Biochemist: A tyrosine stands out among the strand residues at this site on NapD, a chaperone from Alphaproteobacteria. The target sequence is: MPDPERAAAEPLGVISSLVVQARPERLAEIVDAIQARSDAEIAAMDPVGKLVVVLETASDRGLADATDALAALPGVLSVALVYHHSEPRAEGQAGLSPDWRAPR

The starting minibinder, 65 residues long, is: SISPIIGALLAAAEYLMRMGDKDDAELVYKALKRIYEKYRDRFPSPEEEEALKRMLEELERFLRR

Predicted starting complex, target first:
């Protein structure tokens, strides 16, 4: 069955929250670029150019690729990962880092 | 479904409060508040709604400091 985006939103293995800082004069373009992605949602933003973006990707590799793509957008000053959760629901753990393993 | 997004933001809020990061926590608060208002009649479960309400209250207290 073709899924109307439900499967893309729910069976992802990695959920992340990012804070993106951007030049305010570029904000509209950056919003457009983020909204064009199927793996990203803008959860909040303010006029000074700070955005909260939630990513739903299939893997840690996908997260890294997405954050690199966001960081490369003209006018983006920084991308910071503030939350990251990986669930091995399927065989999607290839390329996982050894782990951030509980802070000691 | 909004459940994964809510979960990610709840966890981010807890983390940011623990780190003392008021600026980022405020932005996450705005995101959660917007979701709460948008979905008030359609939360997937009462547990999700309650968790979101509790986090909004915690964030409000944290941001007042």

Structural biologist: All the structures and binding effects here are computed, not measured. The starting binder has no reliably predicted placement on NapD.

Biochemist: Every swap I name is in the binder. How does A12->G + L27->Q affect recognition of the target?

Structural biologist: Predicted recognition suffers. Glycine can loosen helix 1, and glutamine makes helix 2 less hydrophobic, but neither design docks convincingly, so contacts offer no explanation.

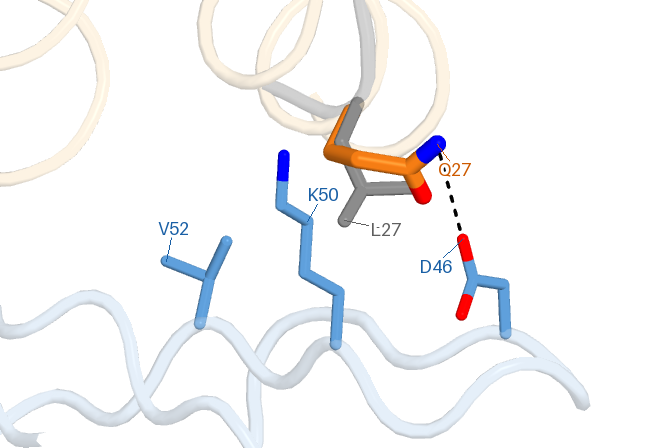
L27->Q near target D46, K50 and V52, with the old binder overlaid on the new pose; old side chains are gray, new ones orange and target residues blue. Only one of the repeated predictions is pictured each time, with dashes for its possible hydrogen bonds; the text goes by what most predictions agree on, which may be fewer bonds.

Biochemist: Say whether A8->S + A31->L raises binding.

Structural biologist: It doesn't; predicted binding falls. Helix 1 gains a hydroxyl and helix 2 a bulkier side chain. The placement stays uncertain, so I can't single out either.

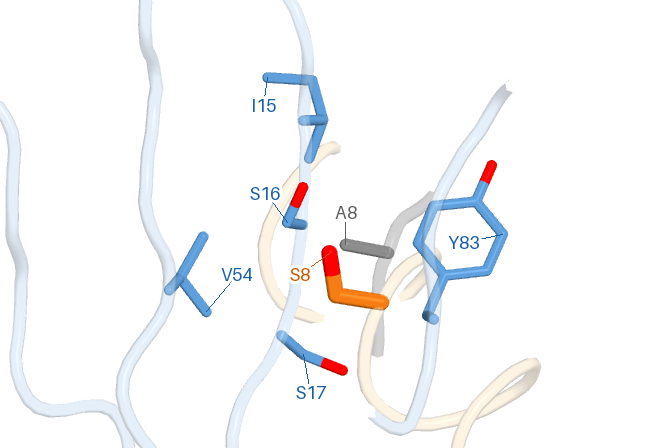
A8->S with target I15, S17, V54 and Y83.

Biochemist: Can I order L9->D + D23->E without worrying about losing binding?

Structural biologist: No, binding is predicted to drop. The helix 2 swap keeps its charge, while the helix 1 swap turns a hydrophobic residue acidic. I suspect the latter, without a dependable pose to check.

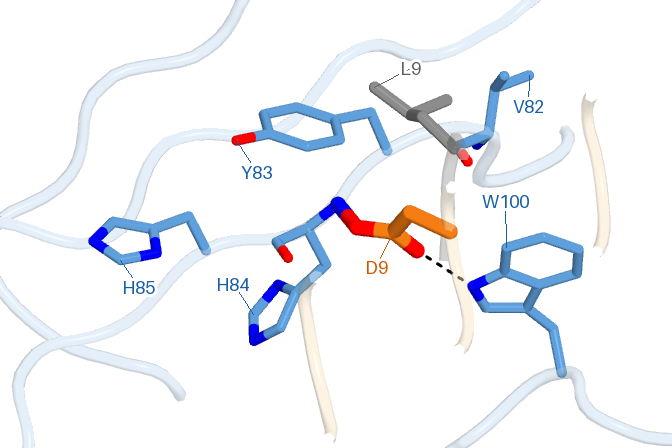
L9->D near target V82, Y83 and H85, with the old binder overlaid on the new pose.

Biochemist: Does S1->N + D23->G make the association less stable?

Structural biologist: No, modelled stability is about the same. The N-terminus stays polar, helix 2 loses a charge, and the binder remains unsettled. The starting design is still the current lead.

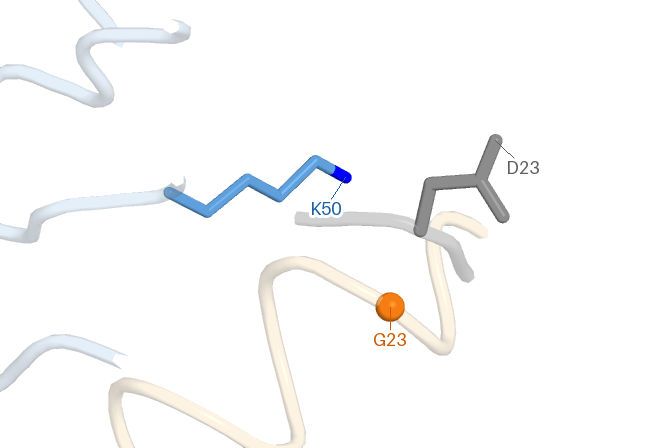
D23->G with target K50.

Biochemist: Help me understand what I5->Y + A31->M does to recognition.

Structural biologist: It suffers in the prediction. Helices 1 and 2 each take a larger side chain, but there are no trustworthy contacts to interpret.

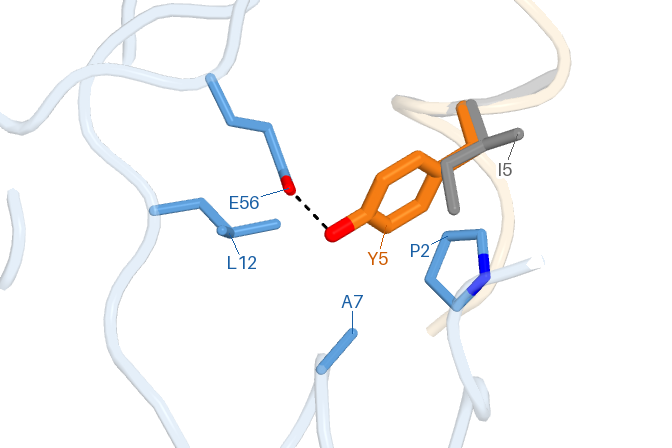
I5->Y near target P2, A7, L12 and E56, with the old binder overlaid on the new pose.

Biochemist: Tell me whether P4->A + A11->G raises binding.

Structural biologist: It does, by a large predicted margin, and a credible pose appears. In helix 1, the binder's A4 rests against target I15, and its G11 just grazes target Y83. Replacing proline may relax the start of the helix, while glycine may allow a closer approach. Their shares can't be separated, and both go into the current lead.

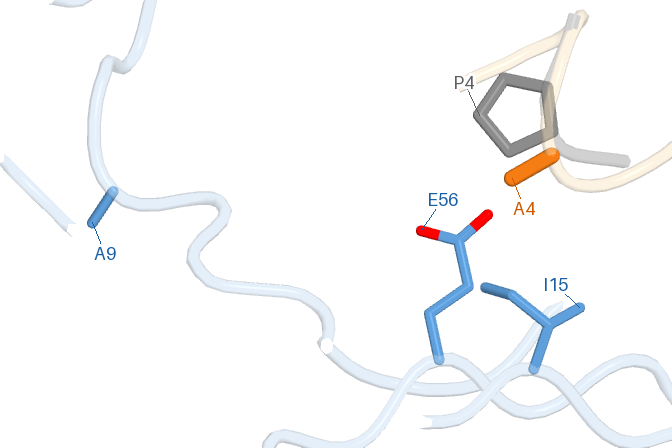
P4->A with target A9, I15 and E56.

Biochemist: Is G7->H + A8->G safe to order without losing binding?

Structural biologist: Yes, binding is expected to improve greatly. In helix 1, G7 only brushed target Y83. Histidine, a ring with polar nitrogens, hydrogen-bonds to that tyrosine and packs against it and target I15, H85 and W100. Binder G8 gives up alanine's packing on target V54 and Y83 but keeps the backbone hydrogen bond to target S17.

Elsewhere, the binder's S1 backbone bonds to target E41 and its A31 meets target A44, while its I5 and L9 leave target V54 and its L16 eases off target V82. The helix seems to reseat, with histidine filling space and glycine making room. This pair joins the current lead.

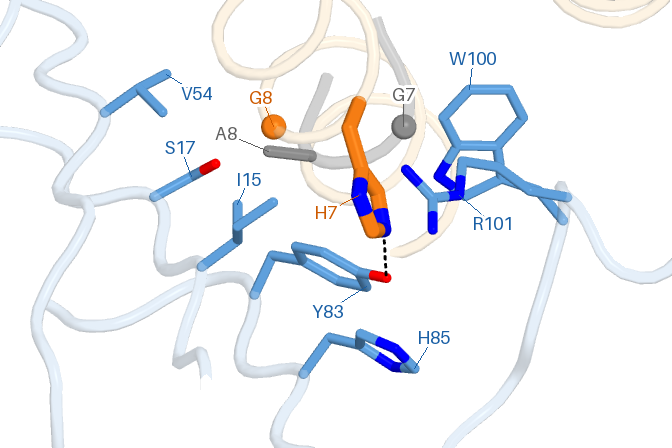
G7->H + A8->G with target I15, S17, V54, Y83, H85 and W100.

Biochemist: Is the association less stable with S1->Y + L27->F?

Structural biologist: Yes, far less stable in the model. Binder S1 had its backbone bond to target E41, whereas tyrosine merely skims target D3. On helix 2, phenylalanine keeps leucine's contacts with target A44, M45, K50 and V52, and adds D46 and L51. Yet binder H7, L10 and E48 all lose target W100. The extra bulk may shift the binder, so touching more residues locally need not help.

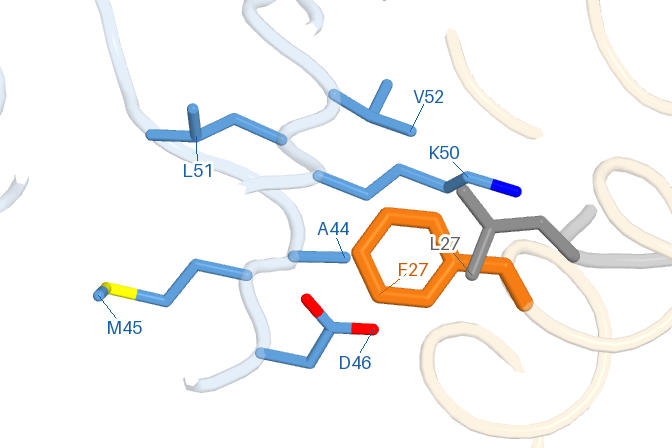
L27->F with target A44, M45, D46, K50, L51 and V52.

Biochemist: What happens to recognition with G8->Y + V28->F?

Structural biologist: Predicted recognition suffers badly, and the pose is no longer dependable. Binder G8 lay close enough for a backbone bond to target S17, and V28, on helix 2, lightly touched target V52. There is probably no room for an aromatic ring at one or both positions.

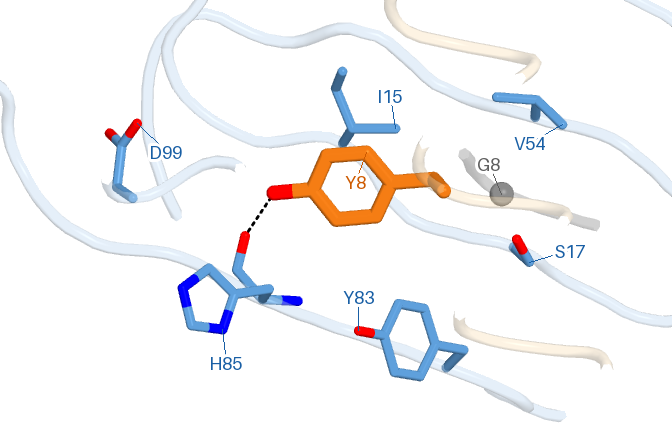
G8->Y with target I15, S17, V54, Y83 and H85.

Biochemist: Say whether L10->Y + L27->T raises binding.

Structural biologist: It doesn't; it lowers predicted binding sharply. Tyrosine in helix 1 keeps leucine's contact with target W100 and adds A102. Threonine at 27, shorter and more polar, retains only target K50, abandoning A44, M45 and V52. Binder H7 also loses target H85. Leaving that largely hydrophobic patch uncovered is a plausible cost, though the swaps aren't isolated.

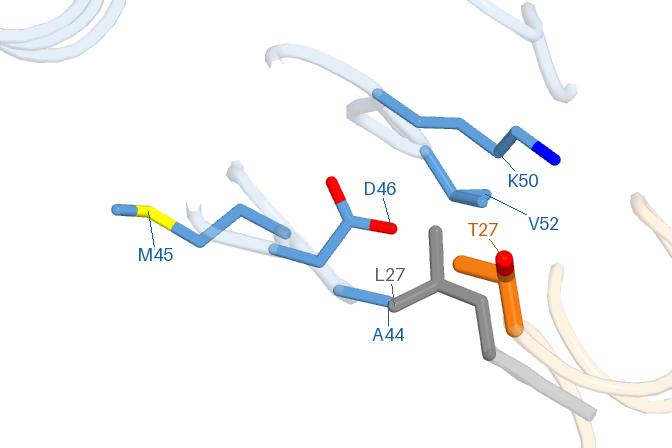
L27->T with target A44, M45, D46, K50 and V52.

Biochemist: Can I order I5->L + G8->E and expect to keep binding?

Structural biologist: No, the prediction is a steep drop, with a different pose. Binder I5 sat on target E41 and A43, but leucine lands on I15, S16 and S17. Glutamate at 8 lies against target V82 and Y83, without glycine's bond to S17. A long, charged side chain probably can't fit where helix 1 hugged the strands.

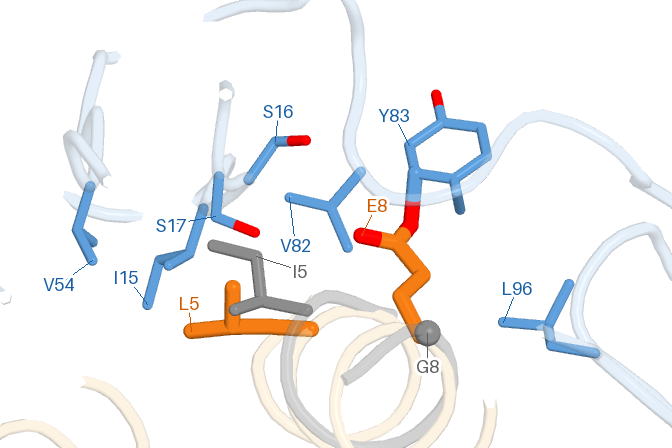
I5->L + G8->E with target I15, S16, S17, V82 and Y83, and the old binder overlaid on the new pose.

Biochemist: Does L16->I + R34->L destabilise the association?

Structural biologist: Yes, considerably, by the prediction. Binder L16 in helix 1 grazed target V82, and R34 in helix 2 grazed target A43. Neither replacement holds a steady contact, and binder A51 loses target W100. Such light contacts hardly explain so large a drop; isoleucine's poorer fit to helices might contribute.

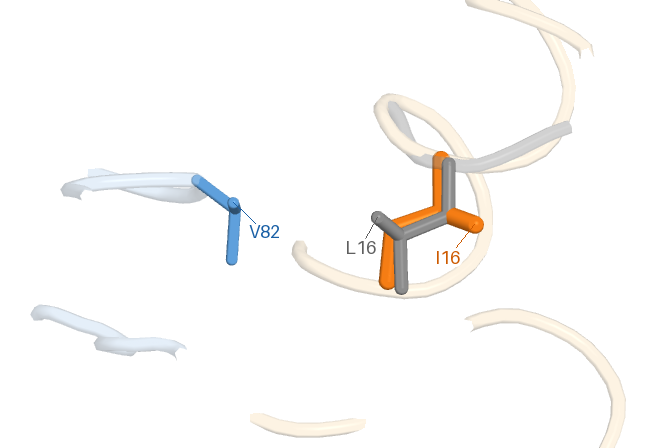
L16->I with target V82.

Biochemist: How well is the target recognised with I5->H + Y15->I?

Structural biologist: Much less well, as modelled. In helix 1, histidine at 5 hydrogen-bonds to target E41 and trades A43 for V54. Isoleucine at 15 keeps tyrosine's contact with target V82 and adds Y83. The binder's S1 backbone switches from target E41 to E56, and its A31 leaves target A44. The binder may be seated less well despite the new bond, but the contacts don't settle it.

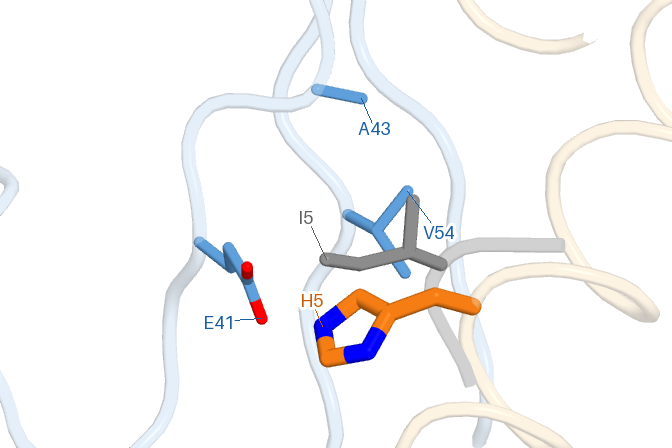
I5->H with target E41, A43 and V54.

Biochemist: Tell me whether Y15->Q + R65->Q raises binding.

Structural biologist: It does, in the prediction. Glutamine at 15 lies against target V82 as tyrosine did, so that contact needs no ring. Position 65, at the C-terminus, has no steady target contact either way. Binder L16 now packs on target V82 and binder D24 on target V19, though binder A51 loses target W100. A slimmer residue at 15 may let its neighbours settle, but slimness alone is no guarantee, given the isoleucine mutant. Both glutamines enter the current lead.

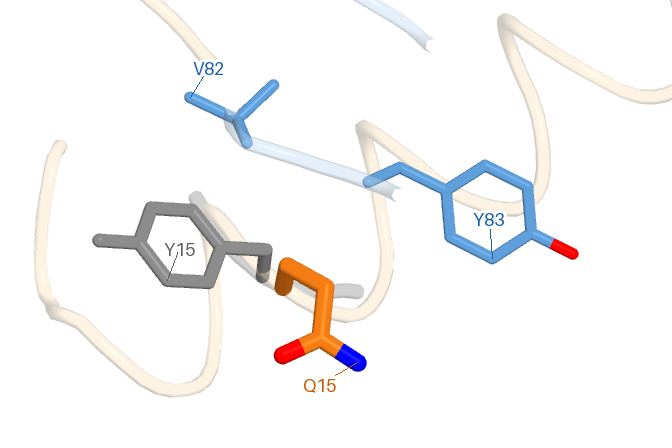
Y15->Q with target V82 and Y83.

Biochemist: Could I order A31->G + E58->R without losing binding?

Structural biologist: Yes, predicted binding holds steady. On helix 2, alanine's methyl rested on target A44, while glycine only brushes A43 and A44. The binder's S1 bond to target E41 goes, but its L27 gains target L51 and its V28 packs on target V52, perhaps compensating. The charge reversal on helix 3 is away from any steady target contact. The current lead stays.

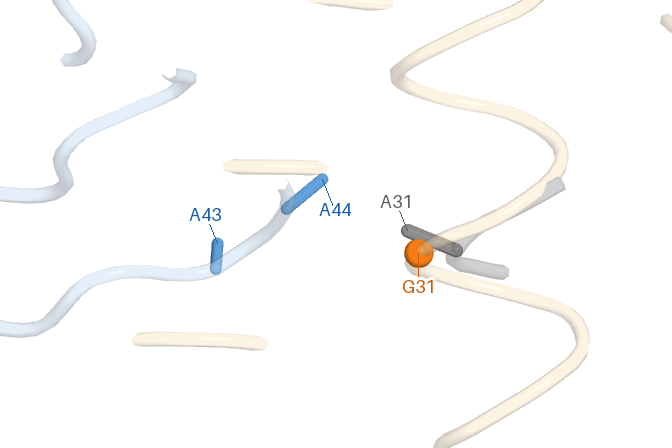
A31->G with target A43 and A44.

Biochemist: Does D23->E + K53->R make the association less stable?

Structural biologist: No, computed stability is about the same. On helix 2, aspartate hardly reached target K50, and the longer glutamate forms a salt bridge with it. Position 53, on helix 3, has no steady target contact before or after. An exposed bridge may barely repay the cost of displacing water, and neither swap is kept.

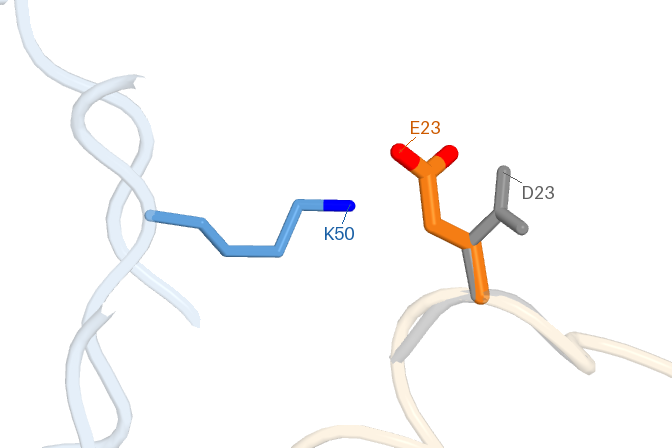
D23->E with target K50, and the old binder overlaid on the new pose.

Biochemist: Which design comes out best overall?

Structural biologist: The one carrying P4->A + G7->H + A8->G + A11->G + Y15->Q + R65->Q. It is predicted to bind far better than the start, with a confidently modelled interface. Its sequence is: SISAIIHGLLGAAEQLMRMGDKDDAELVYKALKRIYEKYRDRFPSPEEEEALKRMLEELERFLRQ

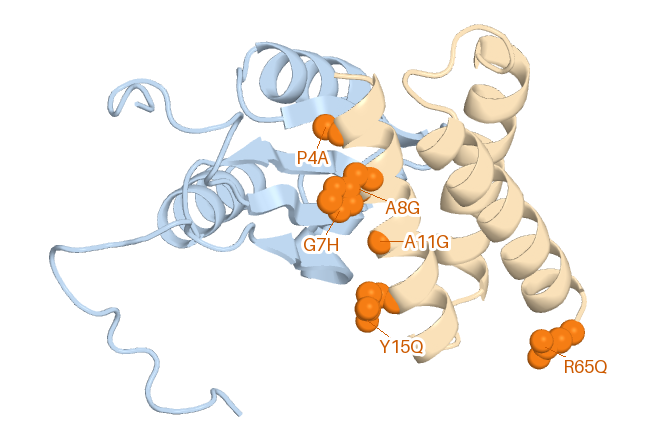
The final complex, with the target pale blue, the binder pale orange and side chains that differ from the start as orange spheres.

Biochemist: So what does this target want from a binder?

Structural biologist: The predictions favor a helix lying close against its strands, with small residues at binder positions 4, 8 and 11. A4 ends up against target E56, and G8 bonds through its backbone to target S17. Histidine at 7 supplies a ring against target I15, Y83 and H85, plus a hydrogen bond to Y83. Binder I5 and L9 provide aliphatic packing on target A43, while binder Q15 and L16 cover target V82.

On helix 2, they favor leucine at 27, spanning target A44, M45, K50 and V52, and a small residue at 31 facing target A44. Binder D24 forms a salt bridge with target K50, and a second from position 23 brings no evident gain.

Since the swaps came in pairs, the warnings are inferences: avoid bulk or charge at 8, aromatic or polar replacements at 27, and disturbing the aliphatic residues at 5, 9 and 16.